# Fitting a nanobody to an HxlR-type helix-turn-helix protein

The site on this HTH HxlR-type domain-containing protein, from the Terrabacteria group, poses a mixed chemical problem. Its helices set arginine and lysine beside exposed hydrophobic side chains, while a neighbouring proline-rich loop offers few polar groups. A binder must accommodate both charged and greasy surface. All structures and binding effects described here were predicted by computer, and none was measured in a laboratory.

Target sequence: MNGNLKEEKKVFAANGIKNTGFYYTKSLIQGKYKLPILYCLQLDGPTRCNELLRKMETATFRSLTKALKELEADGLIIRKDYGEIPPPRVEYSLSERSRSLEPVLDAFCLWGQEHREDAVPMD

Starting nanobody: QVQLVESGGGLVQPGGSLRLSCAASGSDFSLLHLGWYRQAPGKQRELVAHIDYKGKLLYADSVKGRFTISRDNAKNTVYLQMNSLKPEDTAVYYCNEYQKDDDDDDSDTPAYLDSWGQGTQVTVSS

The predicted pose of the binder on its target:
Amino acid sequence: MNGNLKEEKKVFAANGIKNTGFYYTKSLIQGKYKLPILYCLQLDGPTRCNELLRKMETATFRSLTKALKELEADGLIIRKDYGEIPPPRVEYSLSERSRSLEPVLDAFCLWGQEHREDAVPMD
Amino acid sequence: QVQLVESGGGLVQPGGSLRLSCAASGSDFSLLHLGWYRQAPGKQRELVAHIDYKGKLLYADSVKGRFTISRDNAKNTVYLQMNSLKPEDTAVYYCNEYQKDDDDDDSDTPAYLDSWGQGTQVTVSS
Repeated sequence: MNGNLKEEKKVFAANGIKNTGFYYTKSLIQGKYKLPILYCLQLDGPTRCNELLRKMETATFRSLTKALKELEADGLIIRKDYGEIPPPRVEYSLSERSRSLEPVLDAFCLWGQEHREDAVPMD
Repeated sequence: QVQLVESGGGLVQPGGSLRLSCAASGSDFSLLHLGWYRQAPGKQRELVAHIDYKGKLLYADSVKGRFTISRDNAKNTVYLQMNSLKPEDTAVYYCNEYQKDDDDDDSDTPAYLDSWGQGTQVTVSS
């Protein structure tokens, strides 16, 4: 971790949340499917669109492919096309850039594991 | 979510004919790219014939002139007419469909969603 969190506090105070490193990261992974796609690719490695769609459960083909194209445009996933003879075979995988996000993905998982069973006192 | 149901396989003598059918449901059939594939024991699955959503045809060299793929969009069905059958055509025949996403920018980076049928056995033997 090469950031300076004291500098972020100053950036936030002077220029607002949109100029923080936090907001930059949020802007890359925001939306319903981007973070889940990255996590599936971390866990399963190279994956076809069919499998991603099945794992997302609530996504439509169009909503999933929109997220895939945005992730590719941001350099977070790699699309590999294995040829032109039918049927088409295309796989998606994490890029080198997104491998540095793996500790963030792990933190999401660990926090969720620790807190999803927390009771609400007035349940 | 496309479901494919194959039929028409069976036992035939060399030189005979069979017609395979594959009925599709669960999506707009007119947008599907459709194909027949086959797998003989101990071999990899291979393309036999393909017809895209605009009707463009592709055949394996081993079946050209003997097999004809066609589609009937009104019946949501793709066919494989197999004539002059040879023992080498013995295999399990599979129907496949795939869809390409509609994004105009996807000419360079298309995404695909596909389905396979369960297969139908074709045996060419005396």

Numbering runs sequentially along each chain, without an antibody scheme. Every mutation was in the nanobody, in CDR3 unless stated otherwise. Each step was compared with the parent sequence, the best design up to that point.

## Step 1: p.Lys100Arg/p.Pro110Leu

Lys100 grazed target Phe61, and the backbone of Pro110 hydrogen-bonded to target Arg79. Predicted binding was much weaker with the two replaced. No reliable pose emerged. Losing proline's rigidity may have loosened the loop, but the mutations could not be judged separately.

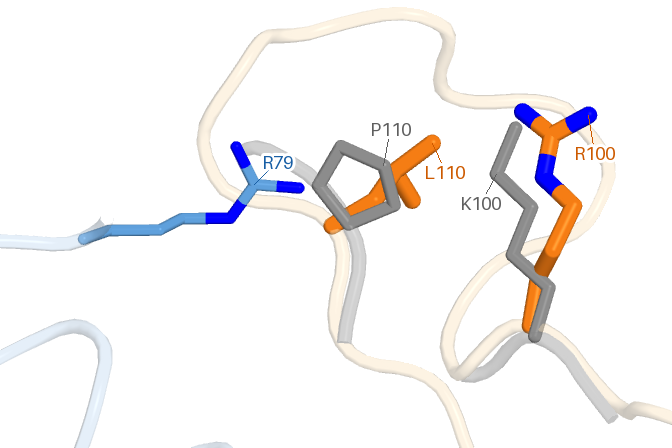
Binder p.Lys100Arg/p.Pro110Leu with target Arg79, showing old side chains in gray, new ones in orange and target residues in blue. The close-ups each come from a single predicted structure, whose polar contacts are dashed; the description keeps to bonds found in a majority of the models.

## Step 2: p.Lys100Glu

This mutation reversed the charge of Lys100, at the edge of target Phe61. Predicted binding weakened. The complex could not be placed confidently, and so slight an original contact offered no explanation.

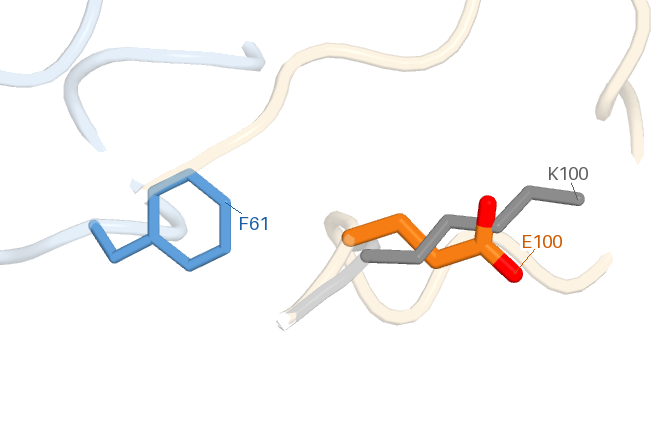
Binder p.Lys100Glu with target Phe61.

## Step 3: p.Asp103Gln/p.Pro110Trp

Asp103 had no lasting target contact, whereas Pro110 supplied the backbone bond to target Arg79. The pair made predicted binding far weaker, with no dependable pose. A bulky tryptophan in place of proline was a plausible cause, although glutamine may have contributed.

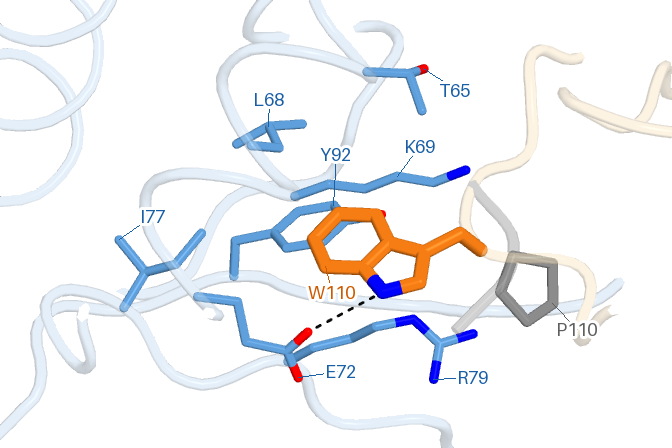
Binder p.Pro110Trp with target residues including Lys69, Glu72, Arg79 and Tyr92.

## Step 4: p.Lys100Met/p.Asp101Glu

Lys100 brushed target Phe61, while Asp101 lay against target Phe61 and Thr65 and formed a salt bridge with Lys69. Predicted binding was essentially unchanged, and the parent sequence stayed. Met100 remained peripheral. Glu101 lost the bridge but added packing on target Arg62, and binder Thr109 gained hydrogen bonds to Lys69, perhaps balancing the loss.

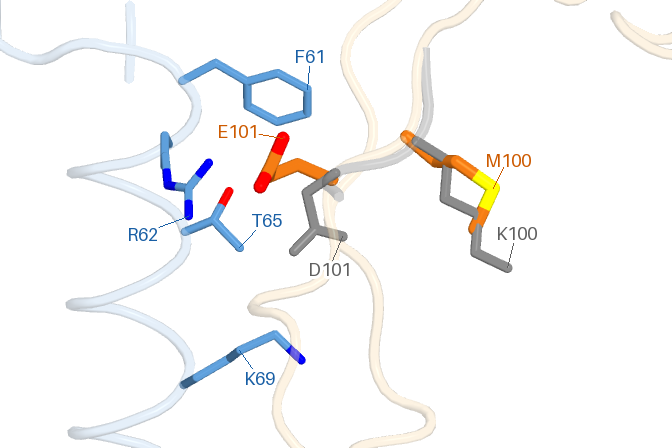
Binder p.Lys100Met/p.Asp101Glu with target Phe61, Arg62, Thr65 and Lys69.

## Step 5: p.Leu58Asn

Leu58, in CDR2, rested on target Pro86. Asparagine left predicted binding about level and was not adopted. The smaller, polar residue lost that contact, but binder Asn96 and Tyr98 now met target Pro87, possibly compensating.

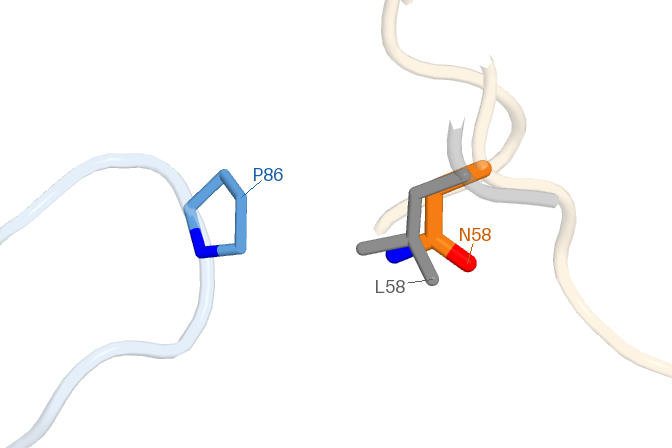
Binder p.Leu58Asn with target Pro86.

## Step 6: p.His50Met

His50, also in CDR2, lay against the same target proline. Methionine made no appreciable difference to predicted binding, so histidine stayed. Met50 still covered Pro86, and binder Asn96 and Tyr98 again reached target Pro87. The position seemed to need surface contact more than an imidazole ring.

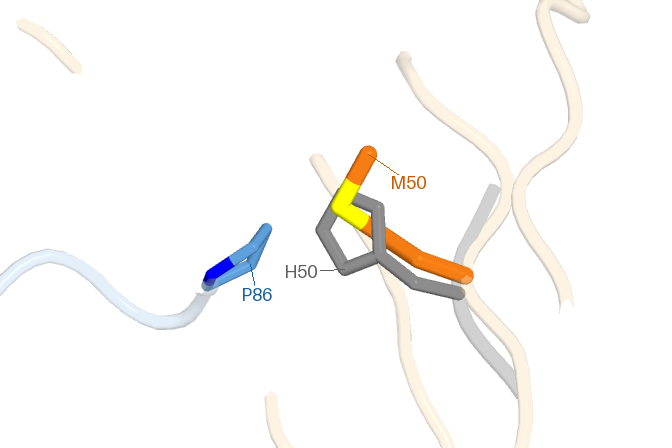
Binder p.His50Met with target Pro86.

## Step 7: p.Gln99Pro

Gln99 made only glancing contact with target Phe61. With proline there, predicted binding became much weaker, and no convincing pose remained. Proline removes a backbone hydrogen-bond donor and restricts torsion, which may have distorted the base of CDR3.

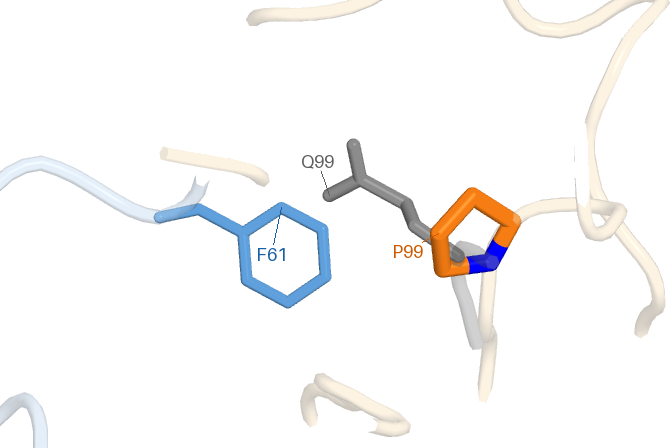
Binder p.Gln99Pro with target Phe61.

## Step 8: p.Tyr112Ile

Tyr112 nestled against target Pro88 and Val90. Isoleucine gave weaker predicted binding. It touched both residues still, suggesting that a branched aliphatic group fitted this surface less well than a flat ring.

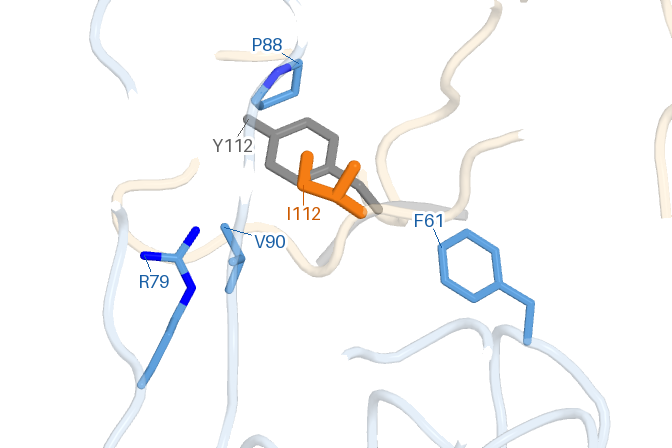
Binder p.Tyr112Ile with target Phe61, Arg79, Pro88 and Val90.

## Step 9: p.Asp101Trp

Asp101 combined packing on target Phe61 and Thr65 with its salt bridge to Lys69. Predicted binding was far weaker with tryptophan, and the pose became uncertain. Since glutamate had been tolerated in step 4, excess bulk or loss of charge beside the basic helix was the likely cause.

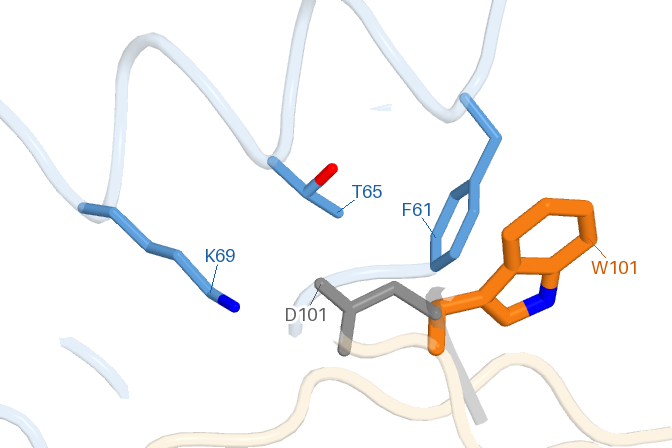
Binder p.Asp101Trp with target Phe61, Thr65 and Lys69.

## Step 10: p.Asp103Ala

Asp103 sat within a run of aspartates and had no steady target partner. Alanine made predicted binding stronger, and this design became the parent sequence. Ala103 settled against target Thr65 and Lys66. Binder Asp101 moved its salt bridge from target Lys69 to Arg62, while binder Thr109 hydrogen-bonded to Lys69. Exchanging an unpaired charge for a methyl group probably let the loop approach the helix.

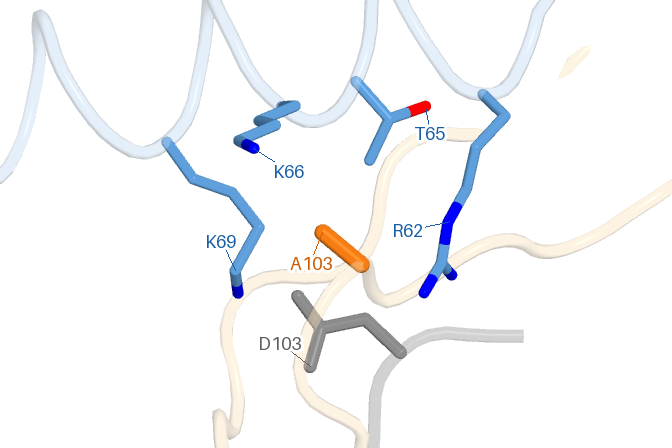
Binder p.Asp103Ala with target Arg62, Thr65, Lys66 and Lys69.

## Step 11: p.Ser107Val

In the new parent sequence, Ser107 hydrogen-bonded to target Lys69. Valine led to weaker predicted binding. It made no steady contact, and its branched, hydrophobic side chain may have suited this polar stretch of loop poorly.

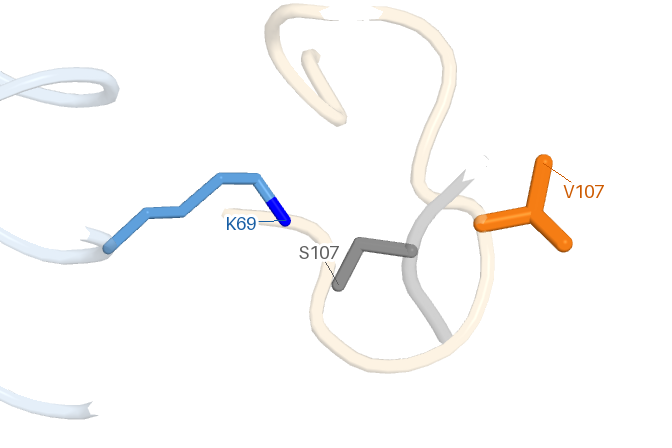
Binder p.Ser107Val with target Lys69.

## Step 12: p.Tyr112Leu

Tyr112, still seated on target Pro88 and Val90, was changed to leucine. Predicted binding was much weaker, without a trustworthy pose. Together with step 8, this implied that hydrophobicity alone could not replace tyrosine, though the contacts did not explain why leucine fared worse than isoleucine.

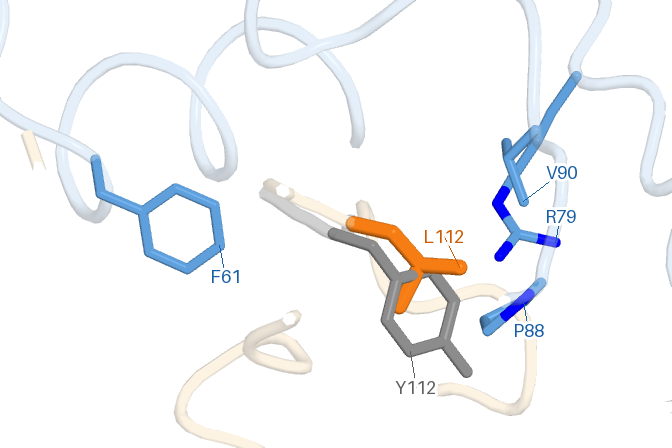
Binder p.Tyr112Leu with target Phe61, Arg79, Pro88 and Val90.

## Step 13: p.Lys100Glu/p.Asp102Asn

Lys100 skirted target Phe61, and Asp102 formed a salt bridge with target Lys69. Predicted binding grew stronger, and both mutations were carried forward. Glu100 remained peripheral, while Asn102 hydrogen-bonded to Lys69. Binder Asp104 and Asp105 gained salt bridges to target Arg62 and Lys69 respectively, and binder Thr109 added a backbone bond to Lys69.

Redistributing charge may have aligned the loop better with the basic helix. Glu100 had been unfavourable in step 2, so its effect apparently depended on context, and neither mutation could take sole credit.

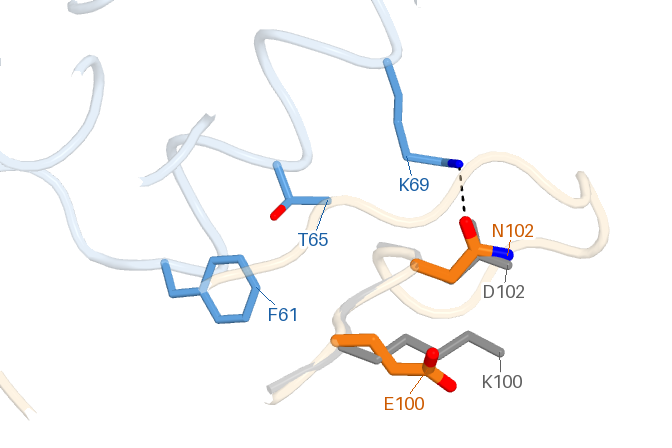
Binder p.Lys100Glu/p.Asp102Asn with target Phe61, Thr65 and Lys69.

## Step 14: p.Asp104Leu/p.Tyr112Phe

Asp104 now paired with target Arg62, and Tyr112 covered target Pro88 and Val90. Changing both left predicted binding far weaker. The nanobody adopted a different pose, with Leu104 just reaching target Asn50 and Phe112 lacking any stable contact. Loss of the salt bridge, the tyrosine hydroxyl or both could have been responsible.

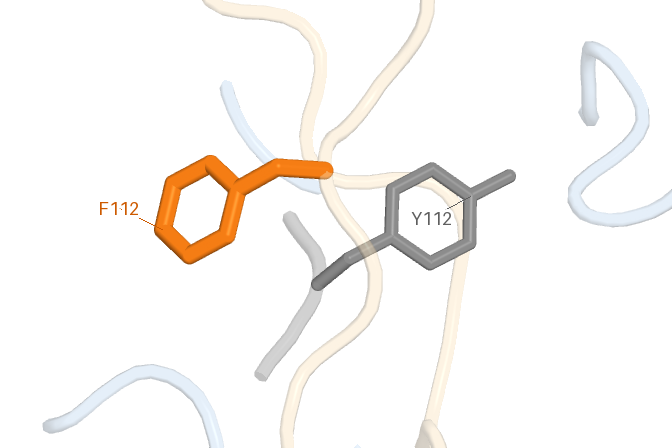
Binder p.Tyr112Phe, with the old binder laid onto the new pose and no target residue close enough to draw.

## Step 15: p.Gln99Tyr

Gln99, at the fringe of target Phe61, was replaced with tyrosine. Weaker predicted binding followed. Tyr99 did pack on Phe61, and binder Asp101 gained a hydrogen bond to target Thr65, but binder Leu113 lost contact with target Cys49. Like proline, the ring may have disturbed the seating of CDR3.

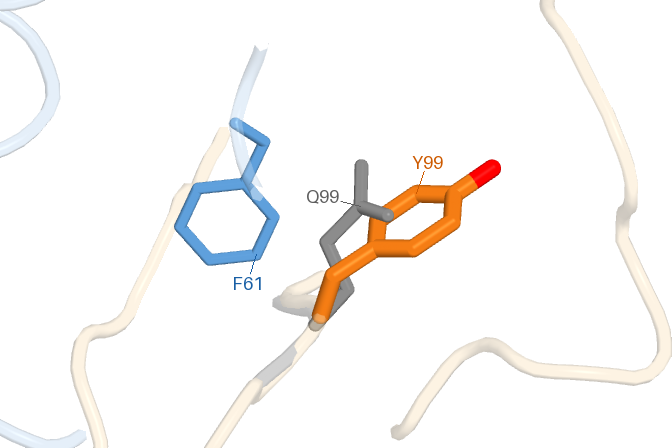
Binder p.Gln99Tyr with target Phe61.

## Step 16: p.Ser107Gly

Glycine removed the side chain of Ser107, a hydrogen-bond partner of target Lys69. Predicted binding held about steady, and serine was retained. Gly107 had no persistent contact, while binder Ala103 packed on target Thr65. The bond thus appeared dispensable, suggesting that valine's shape or hydrophobicity had mattered more in step 11.

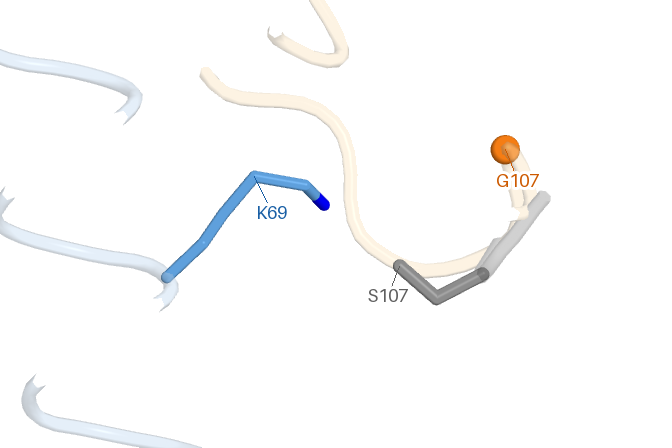
Binder p.Ser107Gly with target Lys69.

## Step 17: p.Leu31Ile/p.Asp114Glu

Leu31, in CDR1, had no steady target contact. Asp114 formed a salt bridge with target Arg48 and a backbone hydrogen bond with target Asn50. The combination produced stronger predicted binding and was kept. Glu114 preserved both interactions, and Ile31 still lacked a target partner. Glutamate's longer reach might have eased the bridge geometry, but the contacts neither explained the gain nor separated the mutations.

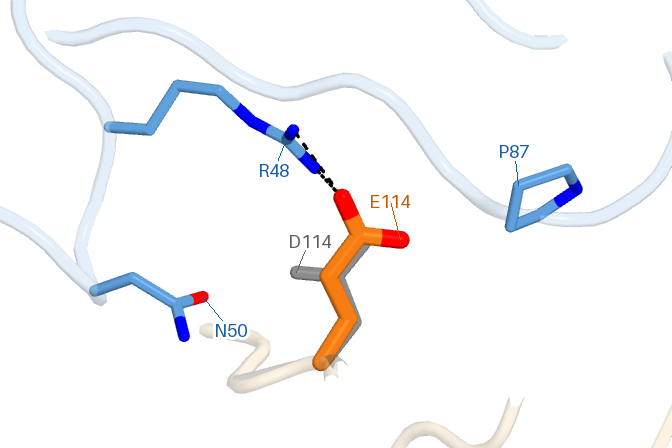
Binder p.Asp114Glu with target Arg48, Asn50 and Pro87.

## What the target asks of a binder

The best design came from step 17 and carried p.Leu31Ile/p.Lys100Glu/p.Asp102Asn/p.Asp103Ala/p.Asp114Glu. Its predicted binding was far stronger than that of the starting nanobody, and its interface was modelled with confidence.

Final nanobody: QVQLVESGGGLVQPGGSLRLSCAASGSDFSILHLGWYRQAPGKQRELVAHIDYKGKLLYADSVKGRFTISRDNAKNTVYLQMNSLKPEDTAVYYCNEYQEDNADDDSDTPAYLESWGQGTQVTVSS

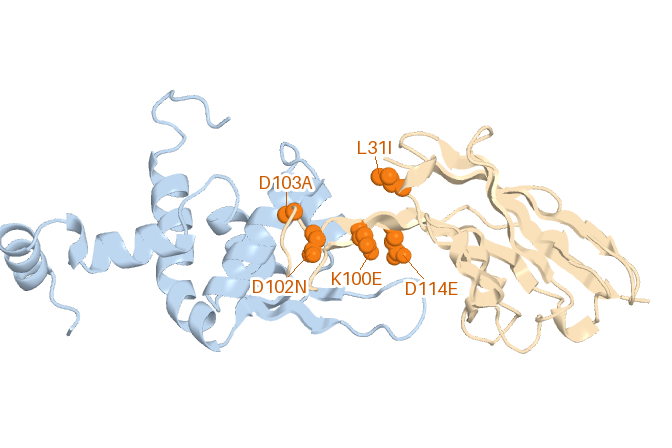
The whole final complex, with the target in pale blue, the binder in pale orange and side chains that differ from the start as orange spheres.

The predictions favoured a CDR3 with well-placed acidic and polar groups: Asp101 and Asp104 at target Arg62; Asn102, Asp105 and Thr109 at target Lys69; and Glu114 at target Arg48. Small residues suited binder position 103, with alanine against target Thr65 and Lys66, and position 107, where serine or glycine served.

Nonpolar contacts completed the modelled interface. Tyrosine was preferred at binder position 112, against target Pro88 and Val90, while binder Leu113, never varied, lay among target Cys49, Asn50, Leu53 and Phe61. Binder Tyr37, Tyr98 and Trp116, also untested, covered the target's proline loop, helped by the more tolerant CDR2 positions 50 and 58.

The predictions argued against proline or tyrosine at binder position 99, tryptophan at 101, valine at 107, and leucine or isoleucine at 112. They also favoured keeping Pro110 and Asp104, although these were only ever replaced alongside another mutation.